# Substitutions in a minibinder against ribonuclease H

The target is ribonuclease H from the Rhizobium/Agrobacterium group, an enzyme that cuts the RNA strand of RNA–DNA hybrids.

Target sequence: MMESSAPHDLQLYVDGSYDPIKRIGGWGVVMLRNNVEVASRSGSIGCADSSAPELLAILEALHWLDENAPGEAATIWSDSTYTVTGCNRWRHIWRTNHWRKRAPNGKGRSRDVPNVDHWKALDTCLTRCDRIEIAWCKGHVGLPWNERADALARQAIQHATVATAVC

Starting minibinder, 70 residues: MTPQERAEQNFREARREFNRAYRAWQAVVQKYASIPLPNFTGDQLDESIDAILRLDRATKAQKKAHRAAQ

Predicted starting complex, target first:
Amino acid sequence: MMESSAPHDLQLYVDGSYDPIKRIGGWGVVMLRNNVEVASRSGSIGCADSSAPELLAILEALHWLDENAPGEAATIWSDSTYTVTGCNRWRHIWRTNHWRKRAPNGKGRSRDVPNVDHWKALDTCLTRCDRIEIAWCKGHVGLPWNERADALARQAIQHATVATAVC
Amino acid sequence: MTPQERAEQNFREARREFNRAYRAWQAVVQKYASIPLPNFTGDQLDESIDAILRLDRATKAQKKAHRAAQ
């Protein structure tokens, strides 16, 4: 007999990867129904840090849900504590503060939060999609779907690197 | 030491740093547990973000070291 262990039968695993030498990020998303892979997506992005591909992976998961499973409840799993906490808690603070970091001791110039355009896009999508849960999974150990998403992200970097070298 | 033994040592070291980063993050969460999020100062938010980013770096390092030890 089949038994579901997840609150929703629709689950997405996301991950990002970053090559600091080439300054290329990769992202991967794996979509599951009842613990069976039904789709995957991946891509690359020129970027300055490892957070950008993590955020883009969630954005792409949300876009897939809009197109392929509108109105369905789902869980998006990420091993990035920063991304999960930002999605569930920090974005509300940042939005109230107009997406600016406070200057230390109230002195000096405030600055945009890092990756502000990605965070604004995530905030818009998550605010309108209250059926979507963003949850943390422990990266790398005993979680083959997180490892699959990581492999997709790394492969996307490799494909971008090879295409550049040939050209 | 063989290349496989070195890779396994690197994985154990990366796992120890992950555990340290996780405990450091939990300590920050507990330190500010009584403060509602809208009431965080900029310094409290920055400390929280720095601890989380250390944890994310440790997560990626552990994944990389695990792959090298396979």
């Amino acid at each position: 007999m089949m038994e579901s262990s997840a609150p929703h039968d629709l689950q997405l695993y996301v991950d990002g990867s970053y090559d600091p030498i080439k300054r290329i990020g990769g992202w991967g998303v794996v979509m599951l129904r009842n613990n069976v892979e039904v789709a995957s997506r991946s891509g690359s992005i020129g970027c300055a840090d490892s957070s950008a591909p993590e955020l883009l992976a969630i954005l792409e998961a949300l876009h897939w849900l809009d197109e392929n499973a509108p109105g369905e409840a789902a869980t998006i799993w990420s091993d990035s504590t920063y991304t999960v906490t930002g999605c569930n808690r920090w974005r509300h603070i940042w939005r109230t503060n107009h997406w600016r970091k406070r200057a230390p001791n109230g002195k000096g110039r405030s600055r945009d939060v890092p990756n502000v355009d990605h965070w604004k896009a995530l905030d818009t999508c998550l605010t309108r999609c209250d059926r979507i849960e963003i949850a943390w999974c422990k990266g790398h150990v005993g979680l083959p779907w997180n490892e699959r998403a990581d492999a997709l992200a790394r492969q996307a970097i490799q494909h971008a690197t090879v295409a550049t070298a040939v050209c | 030491m063989t290349p496989q033994e070195r890779a396994e040592q690197n994985f154990r070291e990366a796992r120890r740093e992950f555990n340290r980063a996780y405990r450091a993050w939990q300590a920050v969460v507990q330190k500010y547990a009584s403060i509602p999020l809208p009431n965080f100062t900029g310094d409290q938010l920055d400390e929280s973000i720095d601890a989380i980013l250390r944890l994310d770096r440790a997560t990626k390092a552990q994944k990389k070291a695990h792959r090298a030890a396979q």

The site on the target has two contrasting parts. One is acidic, built from Asp15, Glu54, Asp79 and Asp150, with His140 nearby. The other mixes the rings of Tyr82, Trp90 and Trp94 with Thr81, Thr85 and Ile93. The binder lays its second helix across both, with further contacts from its first helix and the connecting loop.

All structures and binding changes here are computed, not measured in the lab. Each mutant is made from, and compared with, the best design so far, called the reference. Substitutions always refer to the binder.

## Gln62Arg

Gln62, on the second helix, only grazes the target's His140. Grafting Gln62Arg onto the starting design leaves its predicted grip about the same. Arginine makes equally little contact, so its charge probably finds no partner. The starting design remains the reference.

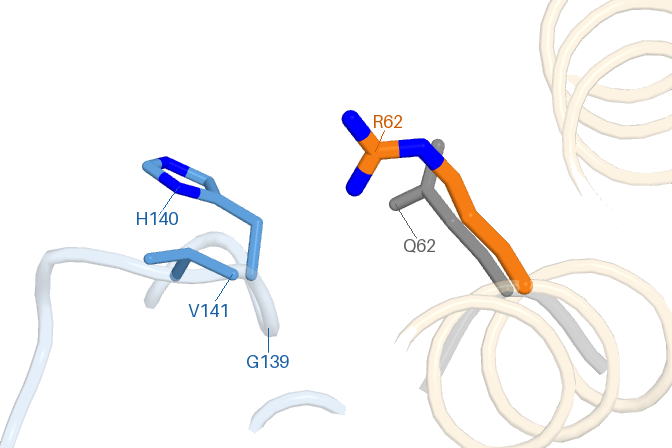
Gln62Arg beside target Gly139, His140 and Val141, with the old side chain gray, the new one orange and target residues blue. Throughout, dashed lines are the polar contacts of just the one model drawn; a bond that most other predictions lack is treated as absent in the text.

## Pro3Glu/Leu45Met

Pro3, early in the first helix, has no steady contact with the target, while Leu45, on the second, rests on the target's Trp90. For this pair, the computed verdict is favorable, and the mutant becomes the reference.

Glu3 stays off the interface and Met45 still rests on Trp90. Elsewhere, binder Tyr22 now meets target Trp136, and binder Pro38 meets target Ile93. Flexible methionine may let the binder settle differently, or glutamate may stabilize the start of its helix, but neither can be credited alone.

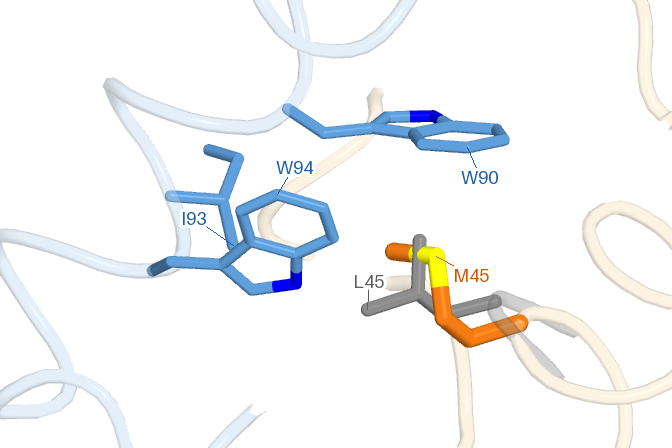
Leu45Met with target Trp90, Ile93 and Trp94.

## Leu37Arg/Leu53Ser

Leu37, in the loop, lies against the target's Arg89, Trp90 and Ile93, and Leu53, on the second helix, against its Tyr82. The predicted outcome is a large loss of affinity, so both leucines stay.

Arg37 keeps Arg89 and Ile93 but loses Trp90, while Ser53 and the binder's Ile49 both lose Tyr82. Reduced cover over the aromatic rings is a likely cause, perhaps along with the positive charge placed beside Arg89.

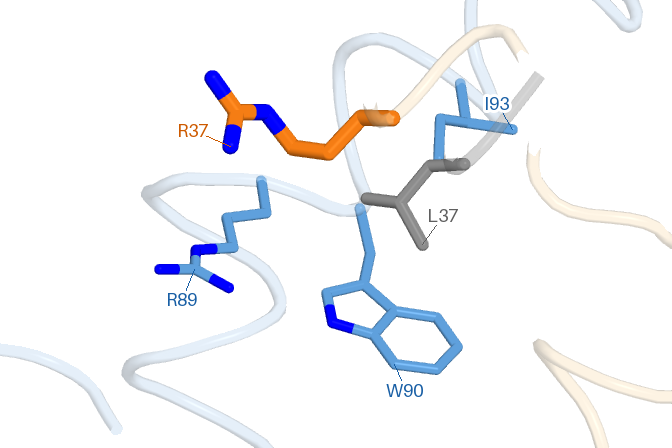
Leu37Arg with target Arg89, Trp90 and Ile93.

## Phe11Trp/Lys63Asn

Phe11, on the first helix, touches target Val141. Lys63, on the second, forms salt bridges with target Asp15 and Asp79, hydrogen-bonds to Asn146 and leans on Asp150. Putting both substitutions into the reference greatly loosens its modelled grip, and they are dropped.

Trp11 has no lasting contact, and Asn63 touches only target His140. The lost salt bridges are a plausible cause, though this mutant cannot separate the two changes.

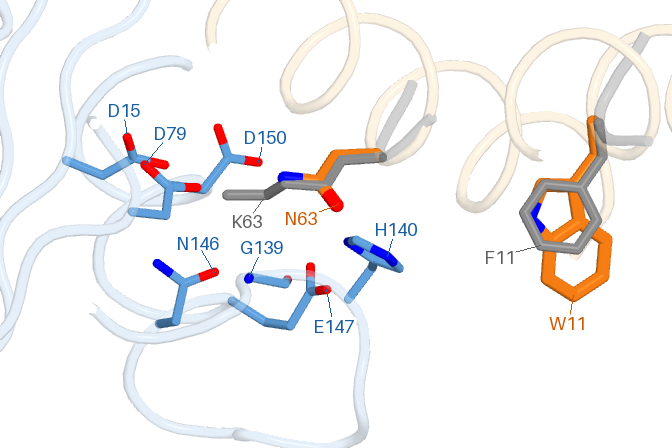
Lys63Asn and Phe11Trp, with target residues including Asp15, Asp79 and His140.

## Lys63His

Here only Lys63 changes, the partner of target Asp15 and Asp79. The computed verdict is strongly unfavorable, and lysine stays. His63 lies against target His140 and hydrogen-bonds to Glu147, but the salt bridges are gone. Histidine is shorter and mostly uncharged at neutral pH, which probably makes it a poor match for the aspartates.

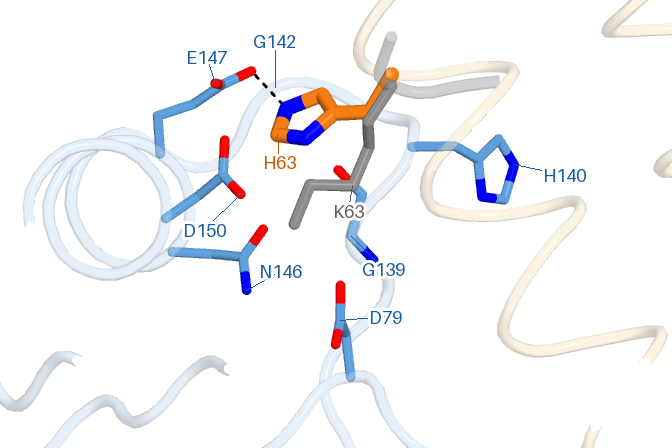
Lys63His with target Asp79, His140, Asn146 and Glu147.

## Leu55Ala/Asp56Ser

Midway along the second helix, Leu55 brushes target Thr81, while Asp56 hydrogen-bonds to target Ser80 and the backbone of Thr81 and Tyr82. The prediction is a large loss of affinity, and the pair is discarded.

The mutant cannot be placed reliably on the target, so there are no new contacts to read. A carboxylate can accept several hydrogen bonds at once, and short serine probably cannot replace that network, although Leu55Ala may also contribute.

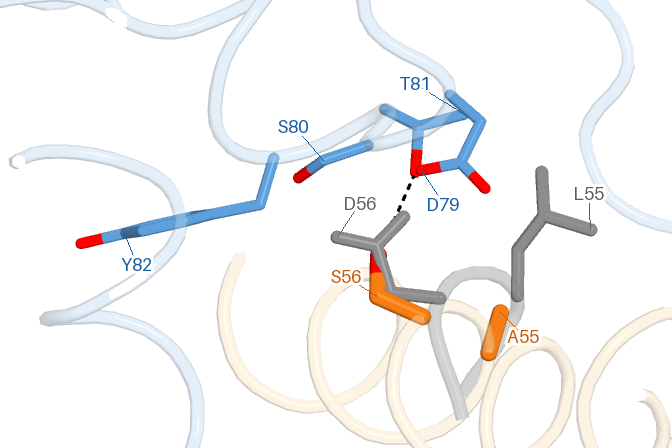
Asp56Ser and Leu55Ala with target Asp79, Ser80, Thr81 and Tyr82.

## Ile52Trp

Ile52, on the second helix, nestles among the target's Thr81, Tyr82, Thr85 and Trp90. Grafting Ile52Trp onto the reference sharply loosens its predicted grip, and it is not kept. No trustworthy bound arrangement emerges. The likely reason is size, with too little room here for an indole ring.

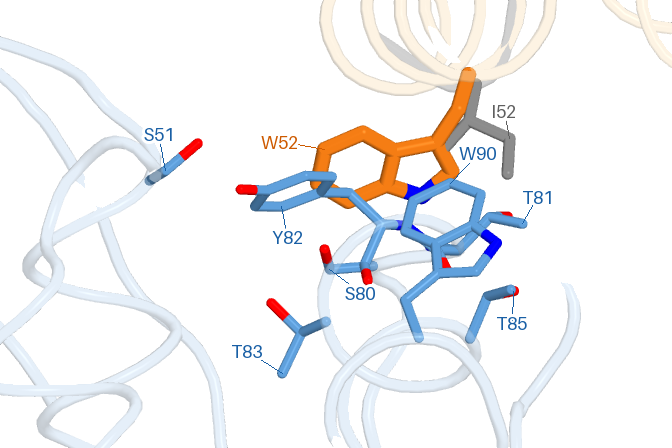
Ile52Trp laid onto the earlier design's pose, with target Thr81, Tyr82, Thr85 and Trp90.

## Gly42Asp

Gly42, at the start of the second helix, scarcely reaches target Arg102. Looking at Gly42Asp, the computed verdict is neutral, and the reference stands. Asp42 lies against Arg102 without a steady salt bridge, suggesting that bringing opposite charges together is not by itself enough.

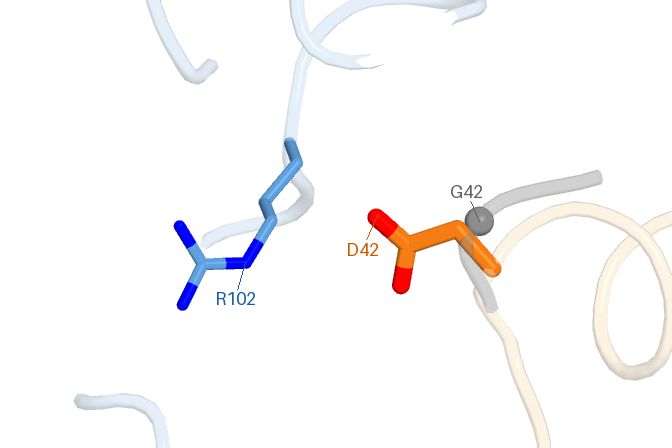
Gly42Asp with target Arg102.

## Asp43Thr/Lys63Asp

Asp43, early in the second helix, skims target Pro104 and Asn105, while Lys63 pairs with target Asp15 and Asp79. Predicted affinity falls steeply, and neither substitution is kept. The binder's placement becomes uncertain. An aspartate at position 63 would probably be repelled by the acidic cluster, though the share of Asp43Thr is unknown.

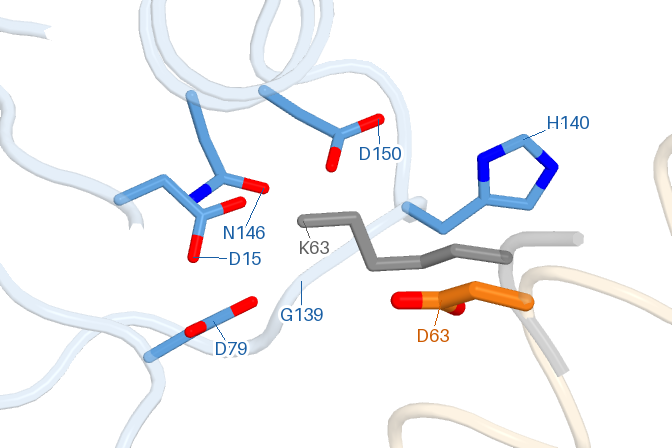
Lys63Asp with target Asp15, Asp79 and Asp150.

## Lys63Asn

Asparagine again replaces the salt-bridging Lys63, this time with the binder's Phe11 intact. On its own, it greatly weakens the reference's modelled hold and is rejected.

Asn63 touches and hydrogen-bonds to target His140 but leaves the aspartates unpaired. Lys63Asn is therefore damaging without Phe11Trp. As with histidine, a new hydrogen bond appears to be poor compensation for lost charge pairing.

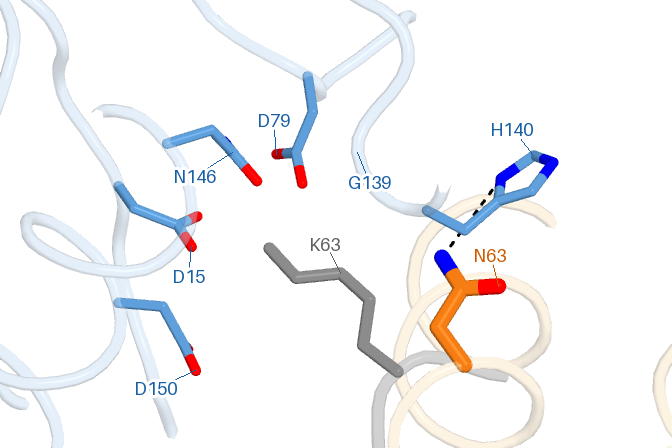
Lys63Asn with target Asp15, Asp79 and His140.

## Arg67Met

Arg67, near the end of the second helix, forms a salt bridge with target Asp150 but also lies against the like-charged target Arg154. The computed verdict on Arg67Met is strongly unfavorable, so arginine stays. Met67 makes no steady contact, and binder Tyr22 loses target Trp136. Arginine's salt bridge and packing apparently outweigh any repulsion.

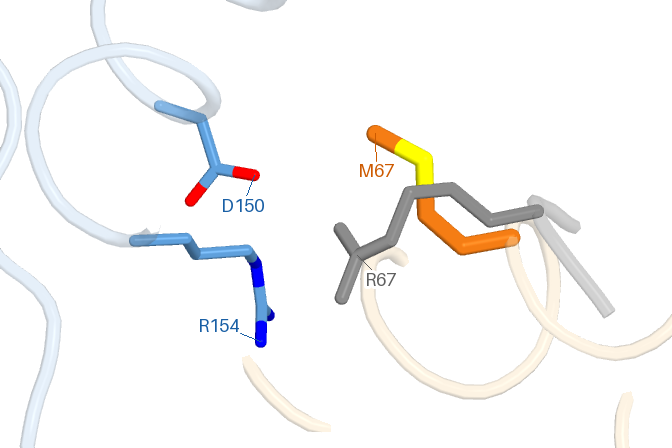
Arg67Met with target Asp150 and Arg154.

## Pro38Val

Pro38, in the loop, touches target Ile93, and its backbone hydrogen-bonds to target Arg102. The predicted outcome is a gain of affinity, and Pro38Val joins Pro3Glu/Leu45Met in the reference.

Valine keeps both interactions. Binder Met45 gains contact with Arg102, while binder Asp46 loses its salt bridge to target Lys101. These contacts do not clearly explain the gain; releasing proline's backbone constraint may let the loop sit more comfortably.

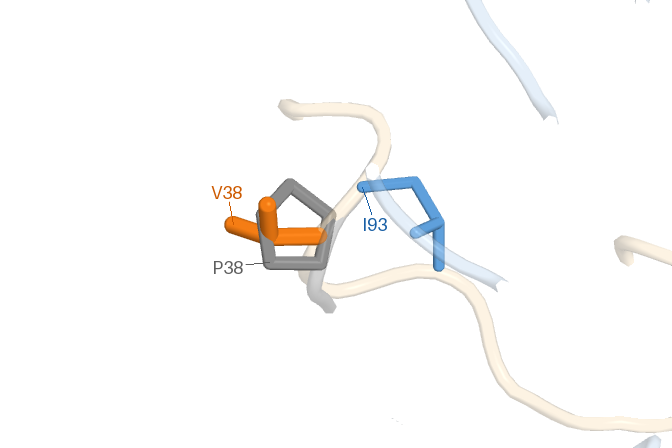
Pro38Val with target Ile93.

## Thr41Val

Thr41, in the loop, makes glancing contact with target Arg102. Grafting Thr41Val onto the reference loosens its predicted grip, and threonine is retained.

Val41 rests on Arg102, and the Asp46 salt bridge returns, among other gains. However, binder Leu37 loses target Trp90, binder Val38 loses target Ile93, and binder Phe40 loses its backbone hydrogen bond to Arg102. Swapping a hydroxyl for a methyl seems to rearrange the loop at a net cost.

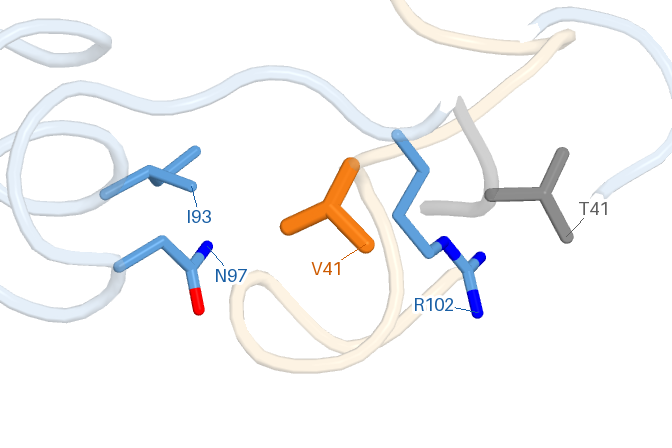
Thr41Val, with the old binder laid onto the new pose, beside target Ile93, Asn97 and Arg102.

## Phe18Thr

Phe18, on the first helix, only brushes target His140. Looking at Phe18Thr, the computed verdict is strongly unfavorable, and phenylalanine stays.

Thr18 has no steady target contact. The binder's Tyr22, Met45 and Thr59 lose target Trp136, Arg102 and Asp79, respectively. The large ring may brace the binder's helices, a role that its slight contact with the target would not reveal.

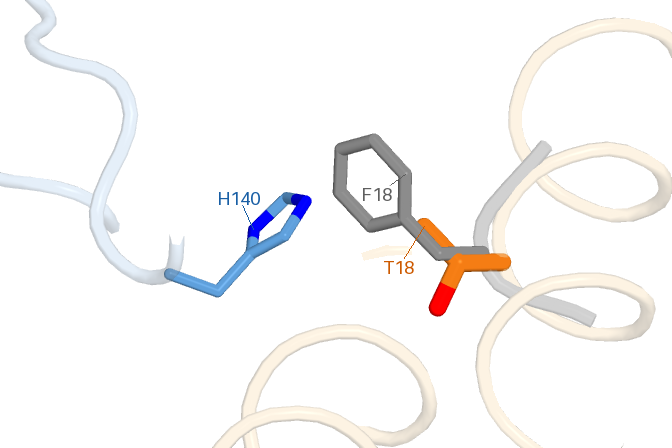
Phe18Thr with target His140.

## Gln62Met/Lys63Arg

In the current reference, Gln62 touches target Val141, and Lys63 bridges target Asp15 and Asp79 while contacting His140, Asn146 and Asp150. The prediction is a large loss of affinity, and the pair is dropped.

Met62 merely grazes target Gly139. Arg63 keeps the salt bridges and adds others to target Glu147 and Asp150, yet the binder's Phe40, Met45 and Thr59 lose target Trp90, Arg102 and Asp79, respectively. Bulkier arginine may shift the binder, though this pair alone cannot assign the blame.

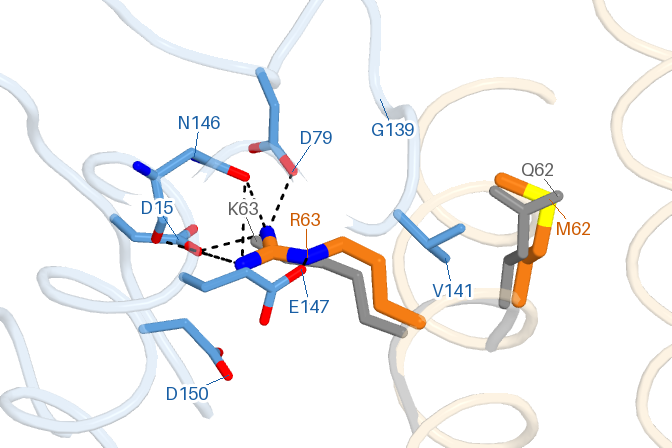
Lys63Arg and Gln62Met with target Asp15, Asp79, Val141, Glu147 and Asp150.

## Ile52Glu

Ile52 at this stage rests on target Thr81 and Tyr82. Adding Ile52Glu improves the predicted grip, and this mutant becomes the reference.

Glu52 also reaches target Thr85 and Trp90, hydrogen-bonding to Trp90 and, through its own backbone, to Thr81. Binder Leu37 gains target His92 and binder Met45 gains target Trp94, while some contacts with target Ile93 and Arg102 lapse. Unlike tryptophan, glutamate is probably slim enough to fit, packing with its carbon stem while offering its carboxylate to the ring NH of Trp90.

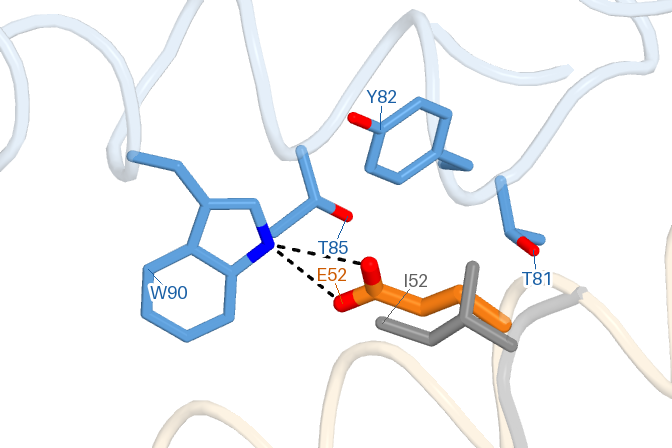
Ile52Glu with target Thr81, Tyr82, Thr85 and Trp90.

## Gln62Met

Gln62 now lies against target His140. For Gln62Met alone, the computed verdict is neutral, and glutamine stays. Methionine makes the same contact, suggesting a tolerant position. This points to Lys63Arg as the costly half of the earlier pair, although the reference has since changed.

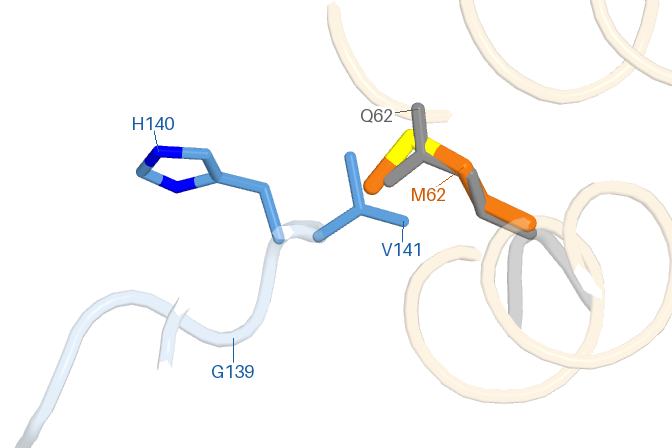
Gln62Met with target Gly139, His140 and Val141.

## Pro3Glu/Pro38Val/Leu45Met/Ile52Glu

The best design overall carries these four substitutions. It is predicted to bind far better than the start, and its interface is modelled with confidence.

Final sequence: MTEQERAEQNFREARREFNRAYRAWQAVVQKYASIPLVNFTGDQMDESIDAELRLDRATKAQKKAHRAAQ

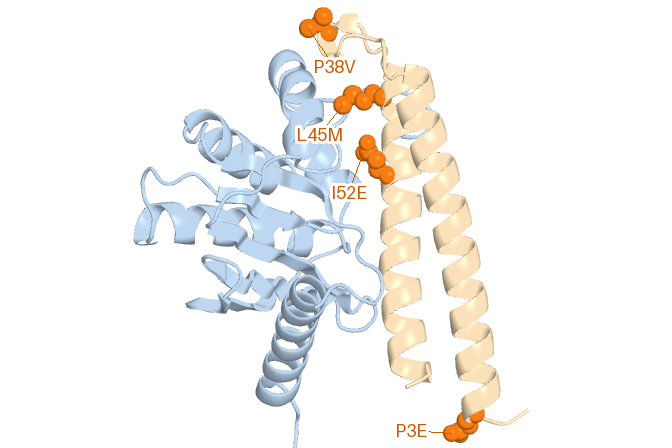
The whole final complex, with the target pale blue, the binder pale orange and side chains that differ from the start as orange spheres.

## What this target wants from a binder

The predictions favor positive side chains facing the acidic cluster: binder Lys63 against target Asp15 and Asp79, and binder Arg67 against target Asp150. Every mutant lacking Lys63 fares far worse, even the one with arginine. Binder Lys60 also bridges to the cluster, though it is never varied.

At the aromatic patch, they favor nonpolar cover from the binder's Leu37, Met45, Ile49 and Leu53, with a slender hydrogen-bond acceptor, Glu52, facing target Trp90. Between the two regions, binder Asp56 appears to anchor the helix to target Ser80, Thr81 and Tyr82. Behind these, the binder does better with phenylalanine at 18, valine at 38 and threonine at 41, while positions 42 and 62 tolerate the single substitutions tried.

The predictions argue against great bulk at binder position 52, removing the charge at 63 or 67, making 37 and 53 polar together, and trimming 55 and 56 together. They also favor judging the whole interface, since a side chain can gain contacts while the design loses predicted affinity.